Engineer: The target is bacterial pyridoxamine 5'-phosphate oxidase: MLNEKLLEVLSHSTDGAISIVTNGDDGPHLVNTWNSYVVVTPEDKLLIPAYGYNKTEKNLSVHNDVTLSIASKEIQGYKAKGTGFILKGTTRFLKSGEDFERMKEKFSWVRAVLEITVSSAKQML

The starting nanobody, numbered sequentially along its chain, is: QVQLVESGGGLVQAGGSLRLSCAASGLNLNNILMAWFRRAPGKEREFVAAIVWFFGSTYYADSVKGRFTISRDHAKNTVSLQMNSLRPEDTAVYYCAADWKLNGAYATRPSQYSYWGQGTRVTVSA

Modelled complex:
Amino acid sequence: MLNEKLLEVLSHSTDGAISIVTNGDDGPHLVNTWNSYVVVTPEDKLLIPAYGYNKTEKNLSVHNDVTLSIASKEIQGYKAKGTGFILKGTTRFLKSGEDFERMKEKFSWVRAVLEITVSSAKQML
Amino acid sequence: QVQLVESGGGLVQAGGSLRLSCAASGLNLNNILMAWFRRAPGKEREFVAAIVWFFGSTYYADSVKGRFTISRDHAKNTVSLQMNSLRPEDTAVYYCAADWKLNGAYATRPSQYSYWGQGTRVTVSA
Repeated sequence: MLNEKLLEVLSHSTDGAISIVTNGDDGPHLVNTWNSYVVVTPEDKLLIPAYGYNKTEKNLSVHNDVTLSIASKEIQGYKAKGTGFILKGTTRFLKSGEDFERMKEKFSWVRAVLEITVSSAKQML
Repeated sequence: QVQLVESGGGLVQAGGSLRLSCAASGLNLNNILMAWFRRAPGKEREFVAAIVWFFGSTYYADSVKGRFTISRDHAKNTVSLQMNSLRPEDTAVYYCAADWKLNGAYATRPSQYSYWGQGTRVTVSA
């Protein structure tokens, strides 16, 4: 089950940017998405709609480990308002099937869905 | 699987009140968005209200703000819509909808919801 504070961050009405880091043979590659784009499945996986992400997809075809940074300035952290998480996990890119079609309904522009199986979520502040 | 069953519809005079309920089963409660939509005859589905199940954050269509209240009961896995100061324009079939985690920016779009109830009819007489 995903951390409650992380779920609070993802559900907050004030949006935030998410960084997604993959590693290629030429070093780290970073792309962005938004807190508001993330869907959490009944199996506690993250679904993220991808428009581009071509380099990200290439990197993940070789080594499917991913790191994400997810934060909100509006959610109480350890000391003050504002909290964030570093997530690690493994990935699949979905281009068909039920989860892809559901995400296509939500985001008509989607090319593929980045599915993330979270292995750790650490609160950093 | 997820099942949504609405109840509480009926006939009521303008100015009256009615309470709709939506019973939900098969839900993982950690991060689900639940909503009410309505469809008047000859019209498209219209957003009414939504609630983020776990945290209780609510969203309302402008046309119902101050008159309708959405709420949830964790013990019964139900969402309710208290409708006060009803008008003939509120006449519609009311549908309960649900989906895994959405923020409020997209809560008004029917395409954002994978699960729908059968609807319950509300008729408000002049």

Analyst: All structures and binding effects here are computed predictions, with no experimental measurement behind them.

Engineer: What do F54I in CDR2 and Q112E in CDR3 do to the starting binder?

Analyst: Predicted affinity decreases sharply, so the start remains the current lead. Originally, binder Phe54 rests against target Glu4, while binder Gln112 lies against target Lys106 and hydrogen-bonds to it. The variant cannot be placed reliably on the target, so contacts cannot show which replacement is responsible.

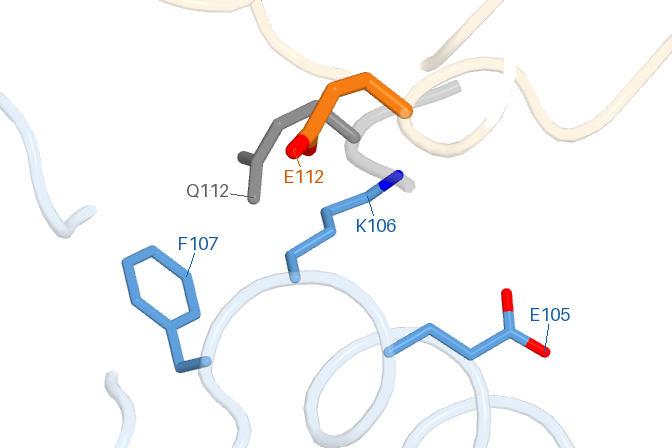
Q112E is shown near target Glu105, Lys106 and Phe107, with the old side chain gray, the new one orange and target residues blue. In every panel, a dashed line is a polar contact in that particular model; the text follows the consensus of the predictions, so the two can differ.

Engineer: How about F54T and F55L in CDR2, with G104L in CDR3?

Analyst: This step is computed to be strongly favorable, and all three replacements enter the current lead. Binder Leu55 lies along the target helix at Glu4, Leu7 and Glu8, where phenylalanine covered Leu7, Glu8 and Ser11. Binder Thr54 only grazes target Leu7. Binder Leu104 makes a backbone-to-backbone hydrogen bond with target Ser11 that glycine lacked, and binder Asn28 and Asn30 reach target Pro42. Smaller CDR2 side chains and a less flexible CDR3 may seat the binder better, though their contributions cannot be separated.

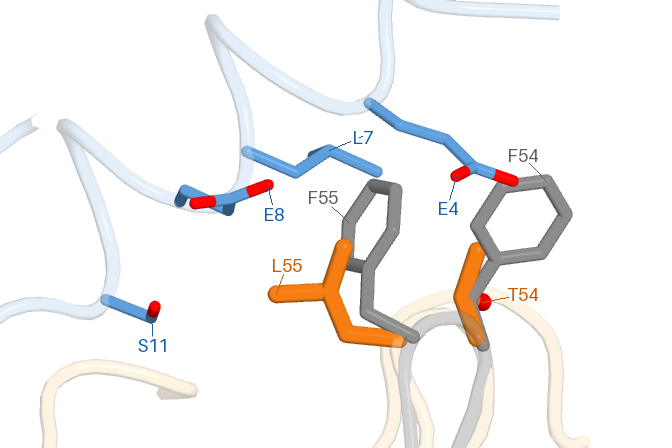
F55L and F54T are shown by target Glu4, Leu7, Glu8 and Ser11, with the old binder overlaid on the new pose.

Engineer: What happens with L55F, plus W100F and K101N in CDR3?

Analyst: The combination is computed to be highly unfavorable and is dropped. Binder Trp100 spans target Val39, Thr41, Pro42, Leu47, Asp99 and Arg102, whereas phenylalanine keeps only Pro42. Binder Asn101 retains lysine's hydrogen bond to the target Ser36 backbone but loses its packing against Val39 and Lys106. Binder Asn30 also releases target Pro42 and Asp44, while Phe55 in CDR2 keeps leucine's partners. Thinner contact around target Val39 and Pro42 may explain the loss.

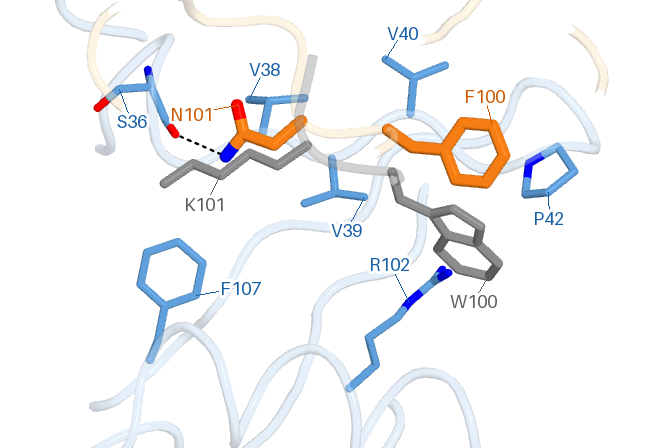
W100F and K101N are shown among target Ser36, Val39, Pro42 and Arg102.

Engineer: And W100F paired with N103S?

Analyst: Predicted affinity is essentially unchanged, and the current lead stays. Here binder Phe100 meets target Val39, Arg102 and Lys106. Binder Ser103 still touches target Ser36 but lacks asparagine's hydrogen bonds to the Leu10 and His12 backbones, while binder Ser114 gains one to target Lys106. A smaller aromatic ring at binder position 100 therefore seems tolerable in some settings.

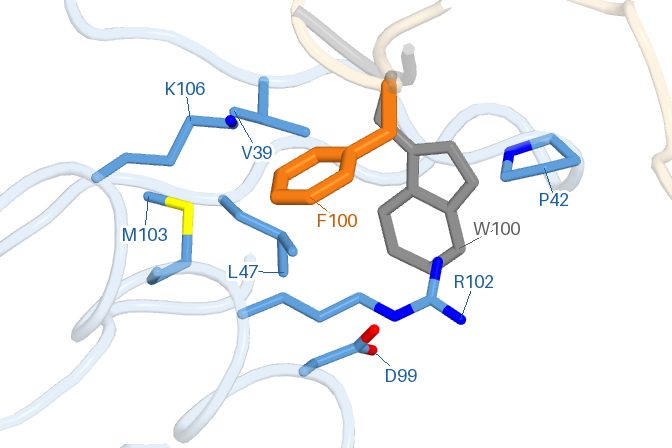
W100F is shown with target Val39, Pro42, Leu47, Arg102 and Lys106.

Engineer: What comes of the neighboring replacements K101L and L102I?

Analyst: Predicted affinity increases, and both are carried forward. Binder Lys101 contacted target Ser36, Val39 and Lys106; leucine instead sits against Ser11 and forms a backbone-to-backbone hydrogen bond with Val40 in a target strand. Binder residue 102 moves from target Ser11 and Val40 to Val39 and Phe107. Binder Asn103 and Leu104 add packing against target Ser13 and Ser11, respectively. The loop appears to rearrange into a closer fit, an effect attributable only to the pair.

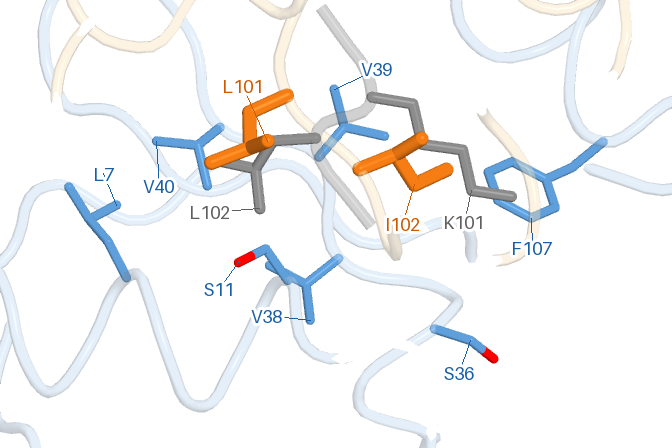
K101L and L102I are shown beside target Ser11, Ser36, Val39, Val40 and Phe107.

Engineer: How does Q112E fare alongside Y115Q?

Analyst: The step is computed to be about neutral, so neither is kept. Binder Glu112 preserves its backbone hydrogen bond to target Lys106 and adds a salt bridge. Binder Gln115 loses tyrosine's packing and hydrogen bond with target Arg102, although binder Ser114 now bonds to that arginine. These gains and losses may cancel.

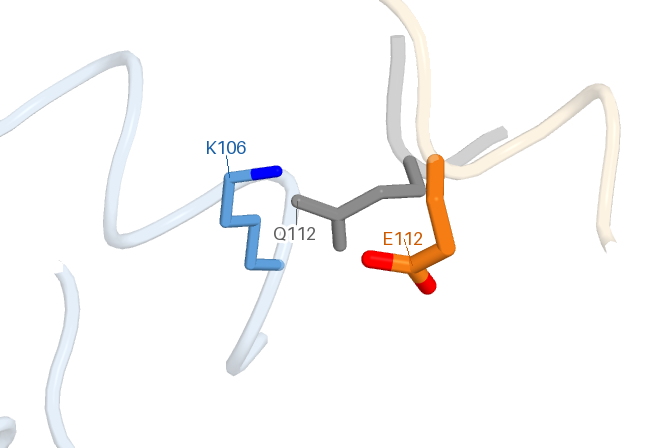
Q112E is shown next to target Lys106.

Engineer: What is the effect of L55Y with L101V?

Analyst: There is a large decrease in predicted affinity, and the current lead holds. Binder Tyr55 hydrogen-bonds to the target Leu2 backbone and still covers Glu4 and Leu7, but leaves Glu8. Binder Val101 keeps the backbone bond with target Val40 but no longer reaches Ser11, and binder Ile102 loses target Phe107. The bulkier ring, the shorter valine or both may fit the target helix less well.

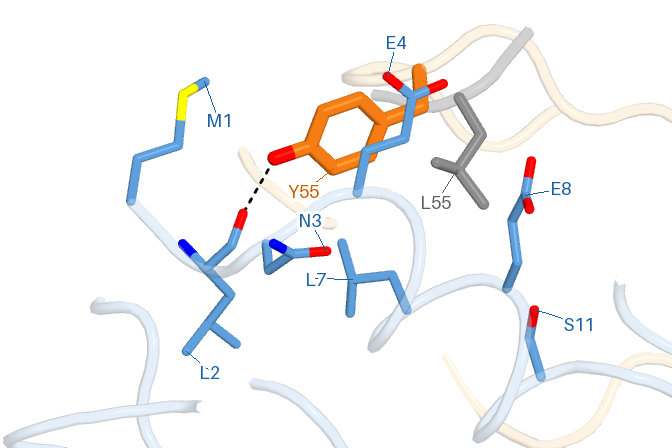
L55Y is shown against target Leu2, Glu4, Leu7 and Glu8.

Engineer: Suppose N30H in CDR1 is combined with L55K?

Analyst: That is computed to be very unfavorable, and both are discarded. Binder His30 keeps asparagine's contact with target Pro42 and its bond to Asp44, and adds Met1, but loses the bond to the Pro42 backbone. Binder Lys55 forms a salt bridge with target Glu8 while giving up Glu4 and Leu7. A surface charge pair may be poor compensation for the lost packing and hydrogen bond.

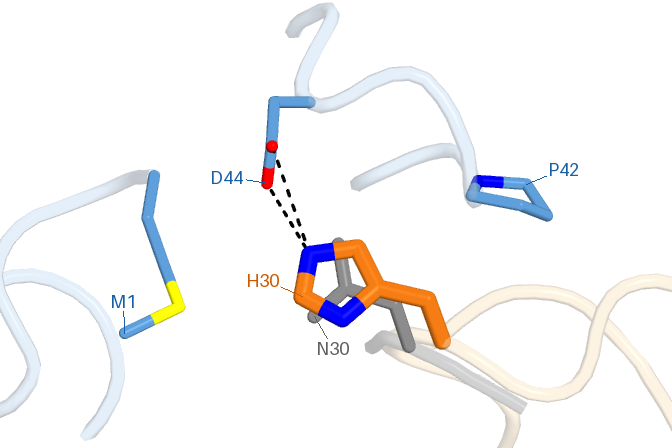
N30H is shown with target Met1, Pro42 and Asp44.

Engineer: What about I102F and A105Q in CDR3?

Analyst: The pair is computed to be favorable and joins the current lead. Binder Gln105 touches target Ser13 as alanine did, and also hydrogen-bonds to its backbone. Binder Asn103 gains a bond to the target Leu10 backbone but stops packing against Ser13. Binder Phe102 only brushes the target, where isoleucine rested on Val39 and Phe107, and binder Ile32 loses target Pro42. The added hydrogen bonds plausibly outweigh the lost packing, but neither replacement is tested alone.

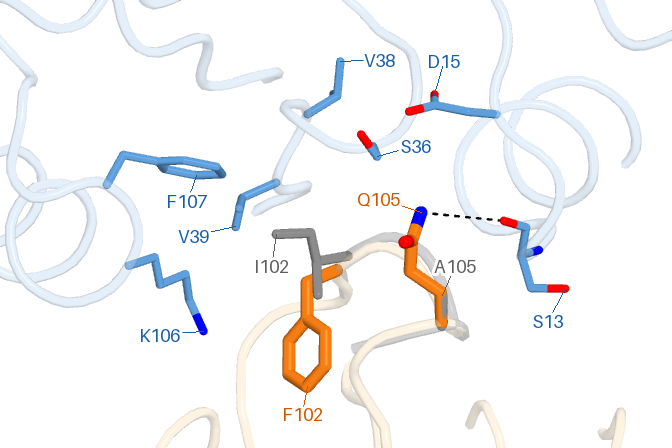
I102F and A105Q are shown near target Ser13, Val39, Lys106 and Phe107.

Engineer: Where do N31L in CDR1 and S114Y in CDR3 take the design?

Analyst: Predicted affinity decreases greatly, so neither is adopted. Binder Asn31 lies against target Val40 and hydrogen-bonds to Asp44 and the Thr41 backbone. Leucine touches target Leu7 and Asp44, but its side chain cannot form hydrogen bonds. Binder Tyr114 makes fuller contact with target Arg102 than serine does, while binder Thr54 loses target Leu7. Losing the CDR1 polar contacts is a likely cause.

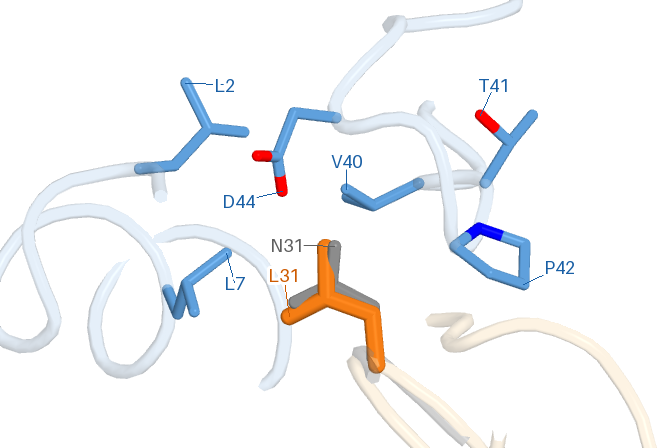
N31L is shown among target Leu7, Val40, Thr41 and Asp44.

Engineer: How do N28V, N31W and L55K work together?

Analyst: They are computed to be strongly unfavorable, leaving the current lead in place. The variant has no dependable modelled placement, so its contacts are unknown. The replacements alter binder residues that meet target Pro42, the Val40 to Asp44 stretch and the helix around Leu7, so several parts of the interface may be disturbed at once.

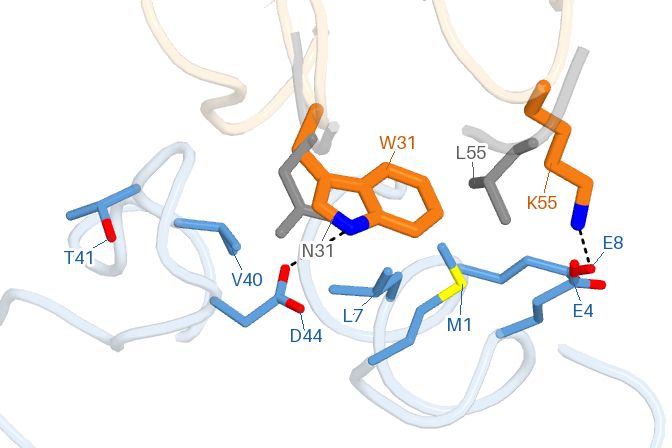
N31W and L55K are shown with target Glu4, Leu7, Glu8, Val40, Thr41 and Asp44.

Engineer: And N28V with W100T?

Analyst: Predicted affinity decreases steeply, and the pair is set aside. Binder Val28 touches target Pro42 just as asparagine does. Binder Thr100, however, only skims target Val39 and Val40, abandoning the broad patch under tryptophan. Binder Asn30 and Tyr115 also lose packing against target Pro42 and Arg102, respectively. Threonine is probably too small to stand in for an aromatic ring here.

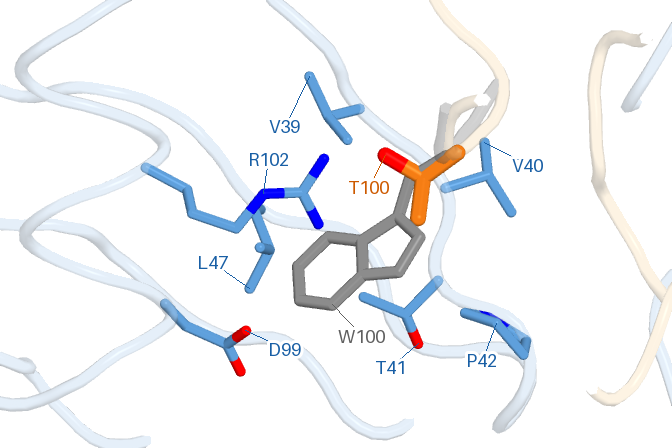
W100T is shown facing target Val39, Thr41, Pro42, Leu47, Asp99 and Arg102.

Engineer: What follows from N30G and L101M?

Analyst: This step is computed to be highly unfavorable and is not retained. Binder Gly30 loses all of asparagine's contacts with target Pro42 and Asp44, and binder Thr54 comes off target Leu7. Binder Met101 keeps leucine's contacts and adds packing against target Leu7 and Val40, while binder Gln105 reaches target Ser36. The extra packing apparently cannot make up for the missing CDR1 side chain.

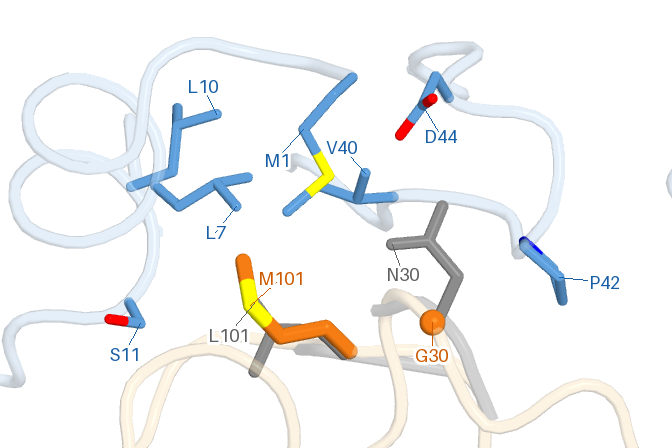
L101M and N30G are shown by target Leu7, Ser11, Val40, Pro42 and Asp44.

Engineer: How does L101G with L104I compare?

Analyst: A large decrease in predicted affinity means both leucines stay. Binder Gly101 loses its packing against target Ser11 and its backbone bond with Val40. Binder Ile104 still touches target Ser11, but without the backbone bond. Binder Trp100 trades target Pro42 for Met103 and Lys106, and binder Asp99 loses its salt bridge to target Arg102. Flexible glycine and beta-branched isoleucine may disturb the loop shape that lines up these bonds.

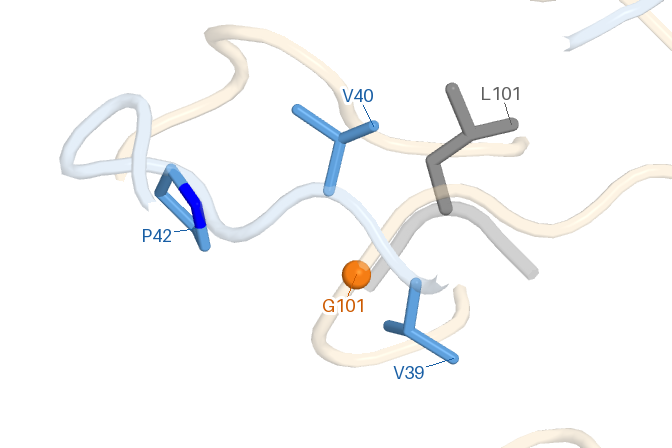
L101G is shown near target Val39, Val40 and Pro42, with the old binder overlaid on the new pose.

Engineer: What do N103H, P110D and S114N bring?

Analyst: Predicted affinity stays about level, so the current lead is kept. Binder His103 spreads over target Ser11, His12, Ser13, Asp15, Asn35 and Ser36, retaining the bond to the His12 backbone but not to Leu10. Binder position 110 makes no lasting contact either way. Binder Asn114 settles against target Arg102 as binder Tyr115 loses that packing, and binder Gln105 loses its bond to target Ser13. Wider contact seems to balance the lost hydrogen bonds.

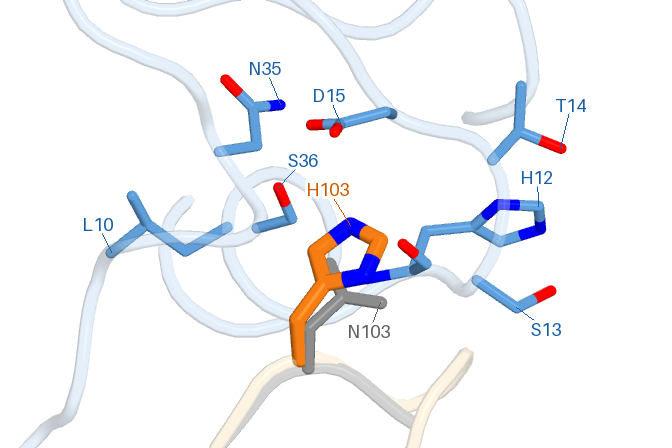
N103H is shown with target Leu10, His12, Ser13, Asp15, Asn35 and Ser36.

Engineer: Which design ranks highest overall?

Analyst: The one carrying F54T, F55L, K101L, L102F, G104L and A105Q. Its predicted affinity is far above the start's, and its interface is modelled with confidence. Its sequence is: QVQLVESGGGLVQAGGSLRLSCAASGLNLNNILMAWFRRAPGKEREFVAAIVWTLGSTYYADSVKGRFTISRDHAKNTVSLQMNSLRPEDTAVYYCAADWLFNLQYATRPSQYSYWGQGTRVTVSA

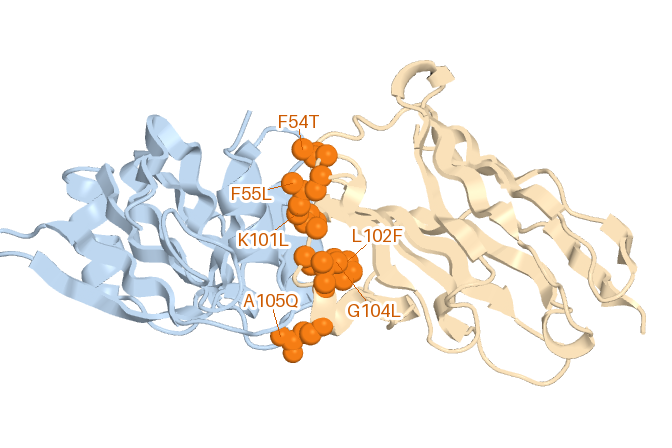
The whole final complex is shown with the target pale blue, the binder pale orange and side chains that differ from the start as orange spheres.

Engineer: What does this target want from a binder?

Analyst: Since replacements come in groups, preferences at single positions are inferences. In the binder's CDR1, the predictions favor asparagines at 30 and 31, bonding to target Asp44 and the backbone at Thr41 and Pro42. In CDR2 they favor a small Thr54 and an aliphatic Leu55 against the target helix around Leu7.

In CDR3 they favor an aromatic residue at 100 over target Val39 and Arg102, and leucines at 101 and 104 whose backbones pair with target Val40 and Ser11. Polar residues at binder 103 and 105 suit the target backbone from Leu10 to Ser13, and the binder's acidic Asp99 complements target Arg102 and Lys106. Binder positions 103, 110, 112 and 115 appear more tolerant of change.

The predictions disfavor combinations that strip the CDR1 hydrogen bonds, put an aromatic ring or lysine at binder 55, or shrink binder 100 to threonine or 101 to valine or glycine.